Mutating a minibinder against a cupin domain protein

The starting design is a helical, 73-residue minibinder set against a cupin type-2 domain-containing protein from Pseudomonadota. Nothing here was measured: structures and binding outcomes alike are computed.

Target: MQIRRVVTGHDGQGKSVFISDASAPRAKDFSDIPGYGFSQVWCSEAALDGDQSTQGGSLLPGVGGSSLLMVSFPPDSVMAAPLDPQRAFAEMVEALPGLIECFEPEAPGMHRTPTLDYVVIIEGELWLELDDGEERLLRSGEVVIQNGTRHAWRNKSDQVAKAVFFMQGMAR

Starting design: SEEEELERRAENFLYFYAALKPKGQSEAKLEEHMKKFVKTPEAKKMMIRVIRRFKDEGVLPEDFLETQLEYAR

Folding the sequences together gives this model.
Amino acid sequence: MQIRRVVTGHDGQGKSVFISDASAPRAKDFSDIPGYGFSQVWCSEAALDGDQSTQGGSLLPGVGGSSLLMVSFPPDSVMAAPLDPQRAFAEMVEALPGLIECFEPEAPGMHRTPTLDYVVIIEGELWLELDDGEERLLRSGEVVIQNGTRHAWRNKSDQVAKAVFFMQGMAR
Amino acid sequence: SEEEELERRAENFLYFYAALKPKGQSEAKLEEHMKKFVKTPEAKKMMIRVIRRFKDEGVLPEDFLETQLEYAR
Repeated sequence: MQIRRVVTGHDGQGKSVFISDASAPRAKDFSDIPGYGFSQVWCSEAALDGDQSTQGGSLLPGVGGSSLLMVSFPPDSVMAAPLDPQRAFAEMVEALPGLIECFEPEAPGMHRTPTLDYVVIIEGELWLELDDGEERLLRSGEVVIQNGTRHAWRNKSDQVAKAVFFMQGMAR
Repeated sequence: SEEEELERRAENFLYFYAALKPKGQSEAKLEEHMKKFVKTPEAKKMMIRVIRRFKDEGVLPEDFLETQLEYAR
């Protein structure tokens, strides 16, 4: 997914300036799962300055770091039945390093990350599923705080949904 | 049907871990997830059936499927 990213900073005299105004450089549209995509808009580590997203590493932040993800979710009918499942899983494993390892193939879609997540629904609607089939519907403008909980995102609509994820690395 | 859904889940399990294992997933983690999948007799029977079918069809590497069969038993 293509996301315009505006970045501010300081010049050599401490004046506020625009550093960049361009598409976020780490983006993916899935070929084998139409409508699925993401952009890691920013990634920072506690000991490093600036954006680390161009390093191509884990989508999850380390302790004291953060990751800003924009994600598009196709309807569940698309996610559950890709045309070529073997290629779809290979694409997900390649494109979602760090994140994909947290998923449970025995319970499709369920995952748990060592992160505190601030999530905002930007477009459409998503059901948030927790343990024991407990679910909550969220629409555009609504917010979730994920405290490292096991969960899945379900799109029971016929439209692509979009959300932003501000993920913060949790200490163990 | 519930049986068709279980078969699809078993297939997707194998596709997922066949793709993930070369990226450094540990054998201990793979076995742990398989044990969770085959908790019930129905799931165990289905997984063994799917592994055998994938071996016959040549869908995934033989040595990977043999290891998954060992974990499922």

The binder's first helix lies across the target's helical Pro85, Gln86, Phe89, Val93 and Ile100, and against Pro105 in a loop. Its second helix meets the neighboring Glu106. Throughout, residues numbered 80 or higher are the target's, and the rest are the binder's. Each step mutates the incumbent, the best design so far.

Step 1. Phe13Leu + Lys36Glu. Phe13 rests on target Pro105, and Lys36 on Glu106. The variant scores far below the incumbent. Both new residues keep those partners, but binder Phe37 loses Glu106. Glu36 may repel that acidic residue, and leucine may cover the proline less well.

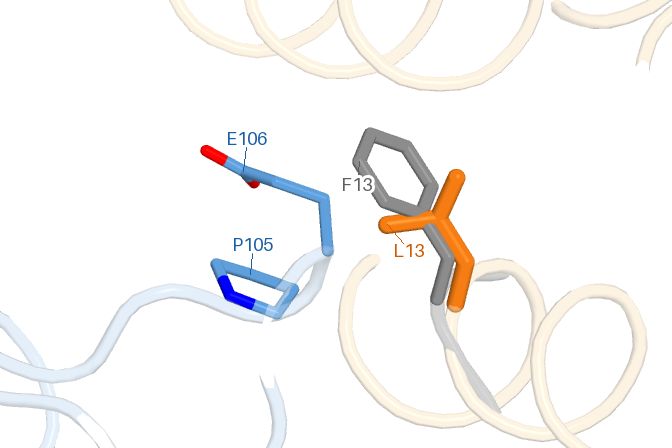
Phe13Leu near target Pro105 and Glu106, with the old side chain gray, the new one orange and target residues blue. Here and below, any dashes link polar atoms that lie close in one sampled model; some don't hold up in repeat predictions, and the text doesn't count them.

Step 2. Phe16Tyr + Lys23Phe. Phe16 contacts target Phe89, Ile100 and Pro105, while Lys23 touches Val93 and forms a salt bridge with Glu94. The pair scores about level, so the incumbent stays. Tyr16 hydrogen-bonds to the backbone of Ile100 and Phe103, perhaps offsetting the salt bridge that Phe23 cannot make.

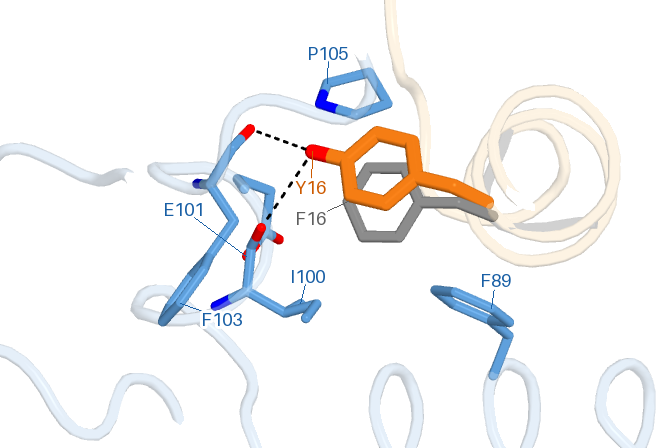
Phe16Tyr among target Phe89, Ile100, Phe103 and Pro105.

Step 3. Tyr15Ile + His33Phe. Tyr15 covers target Pro85, Gln86 and Phe89, and His33 hydrogen-bonds to Glu106. The change is computed to be strongly unfavorable. Ile15 retains the same neighbors, while Phe33 lies against Pro105 and offers no hydrogen bond. Losing that bond or the tyrosine ring could be responsible.

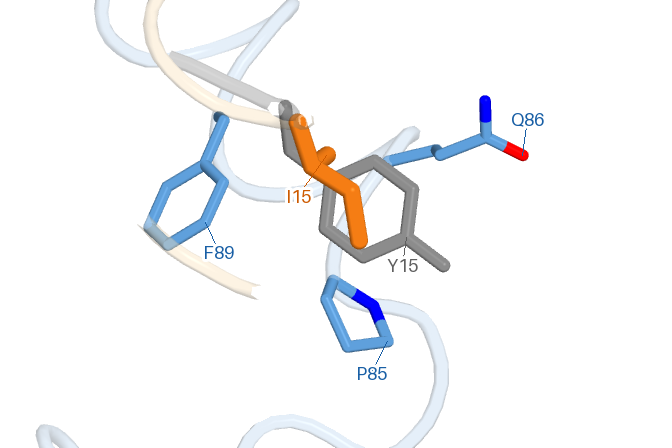
Tyr15Ile beside target Pro85, Gln86 and Phe89.

Step 4. Tyr15Trp + Leu20Asp. Tyr15 lies by target Phe89, and Leu20 meets Val93 and Glu101. This design scores far below the incumbent, and the prediction cannot place it reliably. Aspartate beside a valine and a glutamate seems a poor match, though tryptophan's bulk may also interfere.

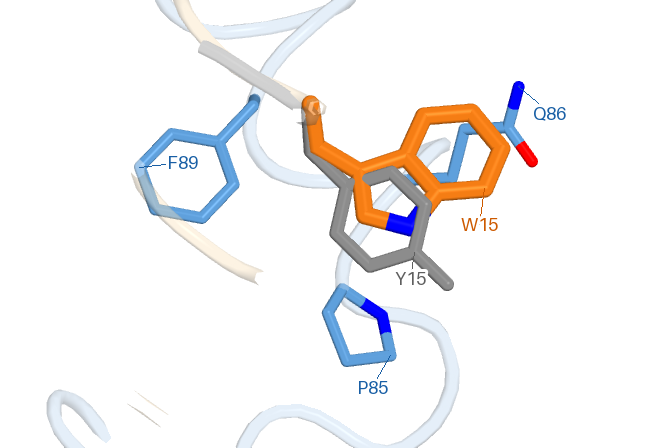
Tyr15Trp, overlaid on the earlier pose, with target Pro85, Gln86 and Phe89.

Step 5. Phe16Met + Lys36Arg. Phe16 sits among the target's hydrophobic residues, and Lys36 leans on Glu106. The computed effect is neutral, and neither mutation is kept. Met16 preserves the old contacts and adds Phe103, while Arg36 forms a salt bridge with Glu106. A flexible nonpolar chain can apparently stand in for the ring.

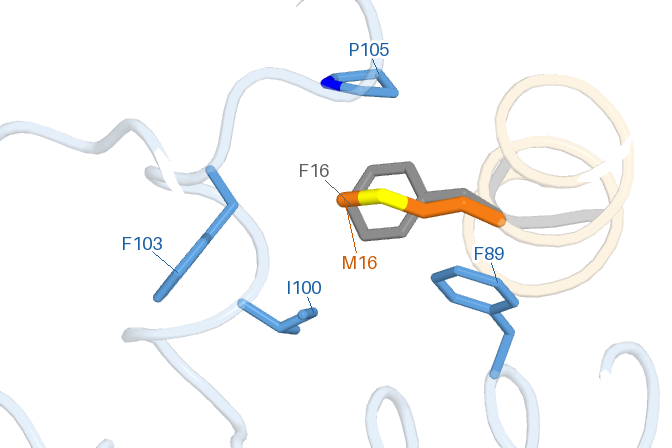
Phe16Met among target Phe89, Ile100, Phe103 and Pro105.

Step 6. Tyr15Met + Phe16Ser. Both original rings press on target Phe89. Replacing them is computed to be highly unfavorable, and no dependable binding arrangement emerges. Serine is probably too small and polar for the space that phenylalanine, tyrosine or methionine can fill, although Met15 may share the blame.

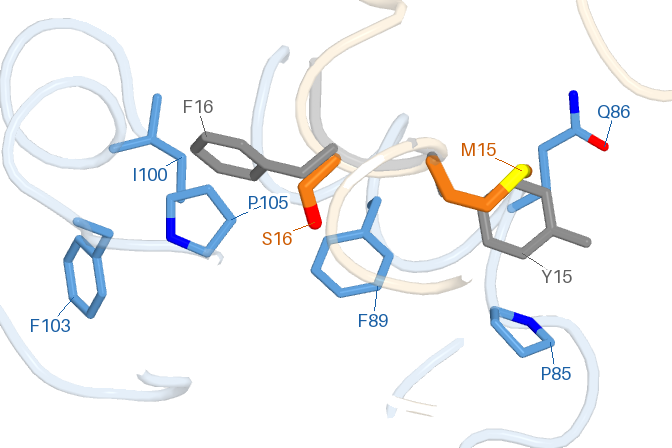
Tyr15Met + Phe16Ser, overlaid on the earlier pose, near target Pro85, Phe89, Ile100 and Pro105.

Step 7. Asn12Gln + Lys23His. Asn12 touches target Phe89, and Lys23 pairs with Glu94. The result scores below the incumbent. Gln12 adds a hydrogen bond to the backbone of Ala80, but His23 keeps only Val93. The missing salt bridge may matter, though step 2 absorbed the same loss.

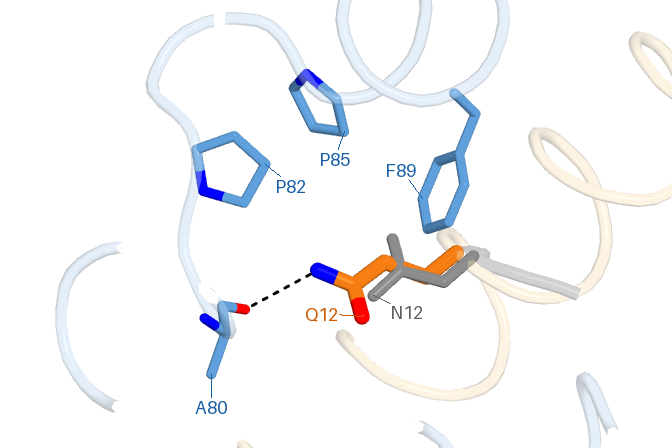
Asn12Gln near target Ala80, Pro82, Pro85 and Phe89.

Step 8. Tyr17His + Leu60Ala. Tyr17 lies against target Pro105, and Leu60, in a binder loop, grazes Gln86. The variant scores far lower, with its position on the target uncertain. Such modest contacts hardly explain the drop; shrinking Leu60 might disturb the binder's own packing.

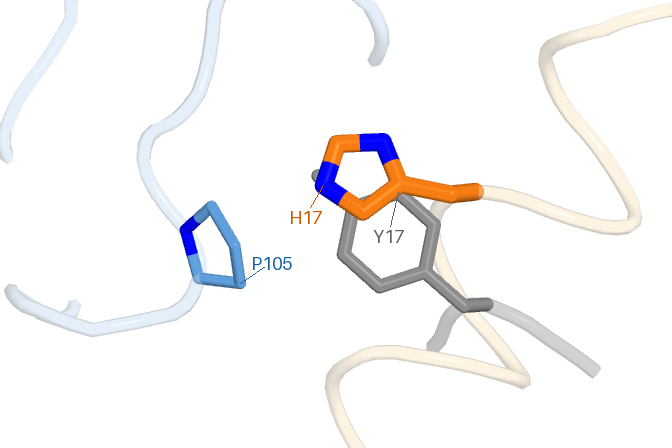
Tyr17His beside target Pro105.

Step 9. Arg8Tyr + Phe37Trp. Arg8 only brushes target Ala80, while Phe37 rests on Glu106. The pair is computed to be unfavorable. Yet Tyr8 reaches Ala80 and Pro108, Trp37 keeps Glu106, and further contacts appear elsewhere. The contacts do not account for this loss.

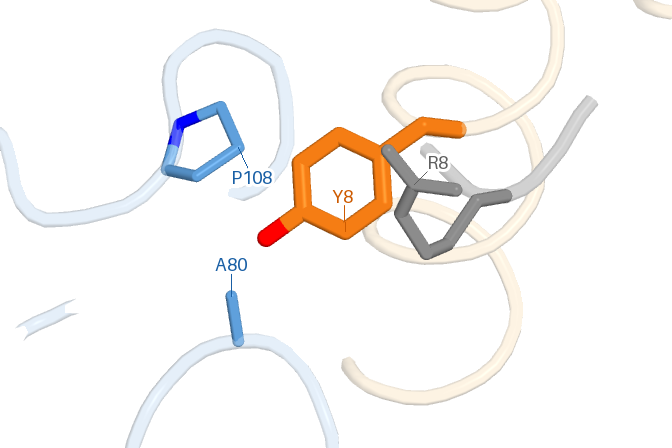
Arg8Tyr with target Ala80 and Pro108.

Step 10. Arg9Lys + Leu20Phe. Arg9 hydrogen-bonds to the backbone of target Glu106, and Leu20 touches Val93 and Glu101. This combination scores well below the incumbent. Phe20 adds Ile100, but Lys9 has no lasting hold on the target. Lysine may lack the reach and geometry of arginine's guanidinium group.

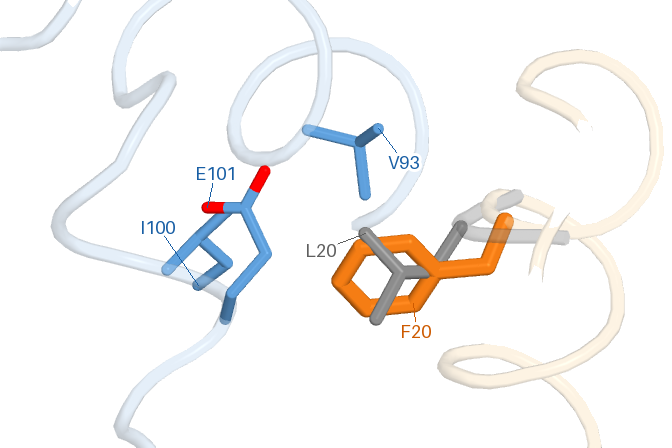
Leu20Phe near target Val93, Ile100 and Glu101.

Step 11. Phe13Tyr + Tyr15Ser. Phe13 sits on target Pro105, and Tyr15 spans Pro85, Gln86 and Phe89. The computed effect is severely unfavorable, leaving no trustworthy model of the complex. Serine gives up a broad packing surface, and the added hydroxyl of Tyr13 may crowd the target loop.

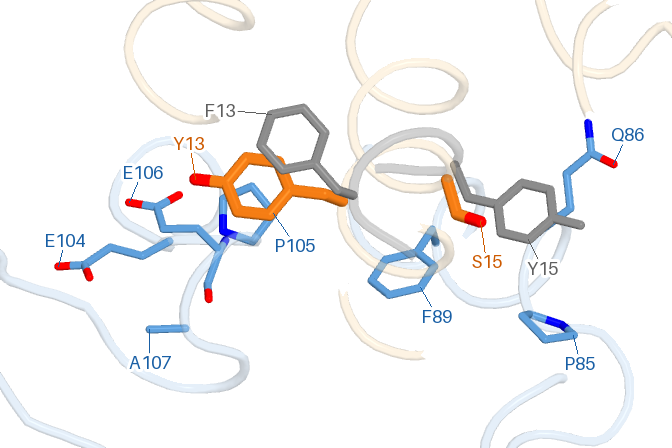
Phe13Tyr + Tyr15Ser, overlaid on the earlier pose, near target Pro85, Phe89, Pro105 and Glu106.

Step 12. Asn12Phe + Glu70Lys. Asn12 meets target Phe89, whereas Glu70, in the fourth helix, has no regular target partner. The variant roughly ties with the incumbent, which stays. Phe12 bridges Phe89, Pro105 and Pro108, and Lys70 remains unengaged. Any benefit from the ring is either small or masked by the charge reversal.

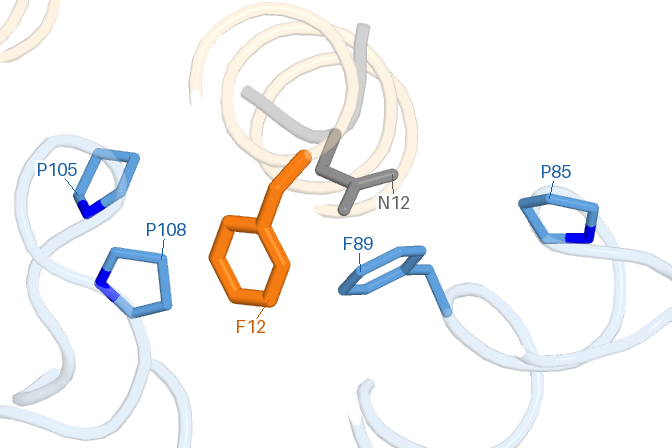
Asn12Phe among target Pro85, Phe89, Pro105 and Pro108.

Step 13. Lys36Ser + Leu60Phe. Lys36 contacts target Glu106, and Leu60 skims Gln86. Predicted binding is essentially unchanged, and the incumbent holds. Both replacements keep those same contacts, suggesting that position 36 does not require a positive charge.

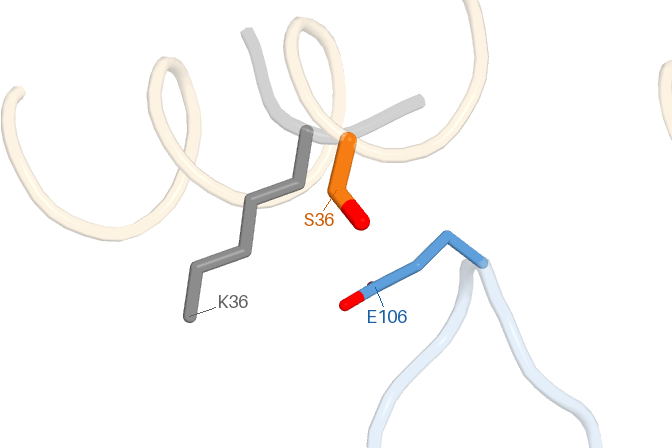
Lys36Ser beside target Glu106.

Step 14. Phe13Tyr + Ala19Glu. Phe13 faces target Pro105, and Ala19 tucks against Val93. The design scores far below the incumbent and has no reliably predicted placement. Glutamate likely forces bulk and charge into a tight nonpolar spot, but Tyr13, shared with step 11, is also suspect.

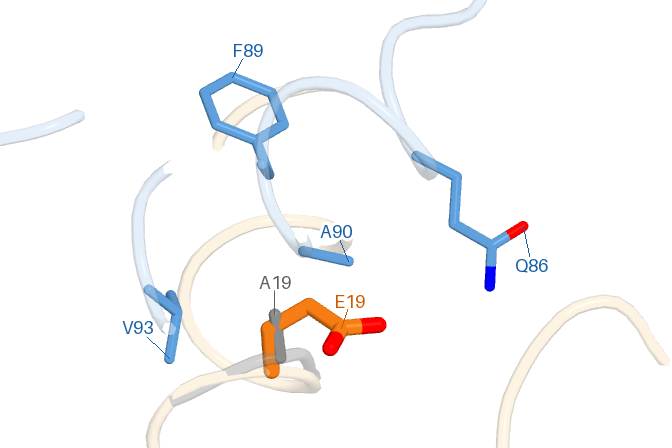
Ala19Glu near target Gln86, Phe89, Ala90 and Val93.

Step 15. Tyr15Thr + Val59Tyr. Tyr15 covers target Pro85, Gln86 and Phe89, while Val59 scarcely reaches Gln86. These mutations are computed to be unfavorable. Tyr59 settles against Gln86, but Thr15 loses Pro85. Binder Arg9 also loses its hydrogen bond and Tyr17 leaves Pro105, so the whole helix may sit differently.

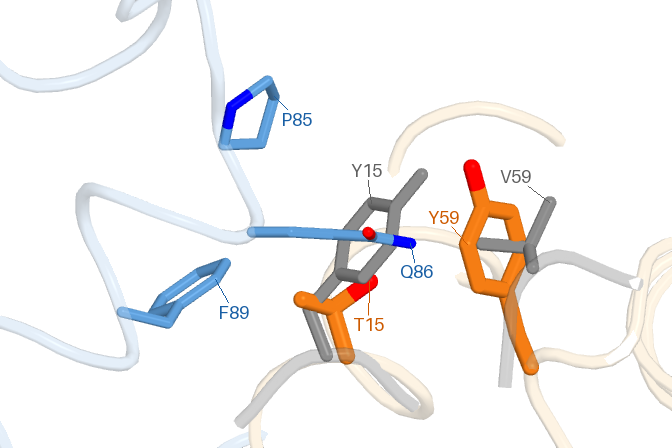
Tyr15Thr + Val59Tyr beside target Pro85, Gln86 and Phe89.

Step 16. Arg9Lys + Lys36His. Arg9 bonds to the backbone of target Glu106, which Lys36 also touches. The outcome scores far below the incumbent. Lys9 touches Glu106 without the bond, and His36 hardly reaches it. His33 also loses its hydrogen bond, and Phe13 leaves Pro105. Together with step 10, this suggests that arginine anchors the target loop.

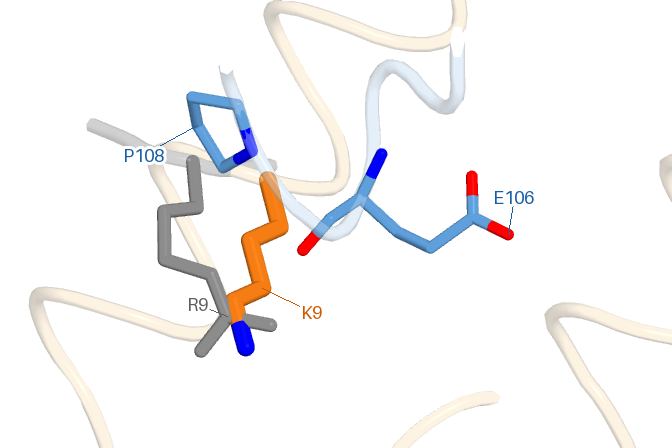
Arg9Lys near target Glu106 and Pro108.

Step 17. Asn12Phe + Val59Ile. Asn12 touches target Phe89, and Val59 is at the fringe of Gln86. The variant scores above the incumbent and replaces it. Phe12 spans Phe89, Pro105 and Pro108, Ile59 rests against Gln86, and Ala19 gains Phe89, although Tyr17 leaves Pro105. Broader nonpolar packing probably helps, but Phe12 only tied in step 12, so its partner mutation seems to matter.

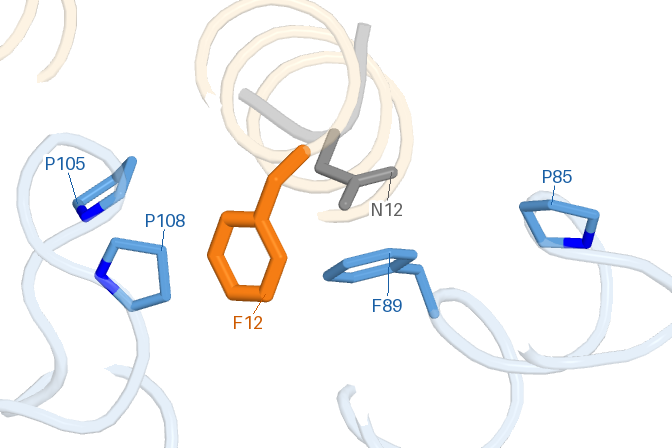
Asn12Phe with target Pro85, Phe89, Pro105 and Pro108.

Step 18. Glu7Leu + Tyr17Met. In the new incumbent, neither Glu7 nor Tyr17 consistently contacts the target. The change is computed to be favorable, and both mutations are kept. Met17 reaches Pro105, while Leu7 stays off the interface. Phe12 trades Pro105 and Pro108 for Ala80 and Pro82, Phe16 gains Val93, and Ile59 loses Gln86. Flexible methionine may let the helix seat better, though Leu7 could contribute indirectly.

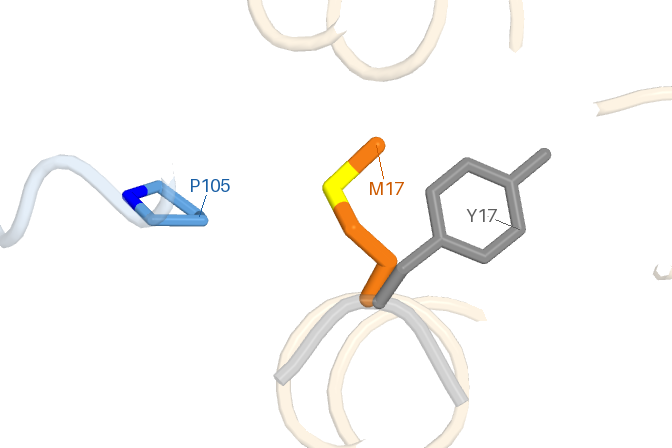
Tyr17Met beside target Pro105.

The best design overall carries Glu7Leu + Asn12Phe + Tyr17Met + Val59Ile. It scores far above the start, and its interface is predicted with confidence.

Final design: SEEEELLRRAEFFLYFMAALKPKGQSEAKLEEHMKKFVKTPEAKKMMIRVIRRFKDEGILPEDFLETQLEYAR

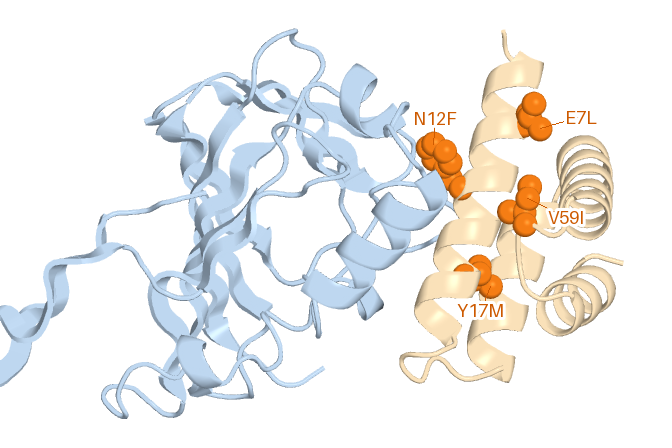
The final complex, with the target pale blue, the binder pale orange and side chains differing from the start as orange spheres.

The predictions favor a broad nonpolar face on the binder's first helix. Phe12 and Tyr15 cover the target around Pro85 and Phe89, while Phe13 and Met17 meet Pro105. Between them, position 16 suits a large, mostly hydrophobic side chain. Small Ala19 and aliphatic Leu20 fit against Val93. Polar contacts border this patch: Arg9 bonds to the backbone of target Glu106, His33 bonds to the same residue, and Lys23 pairs with Glu94.

Because mutations came in pairs, individual penalties remain inferences. Still, the predictions argue against replacing Arg9, Phe13 or Tyr15, stripping the polar group from position 33, putting serine at 16, or placing acids at 19, 20 or 36. They favor extending nonpolar packing while preserving the hydrogen bonds to target Glu106.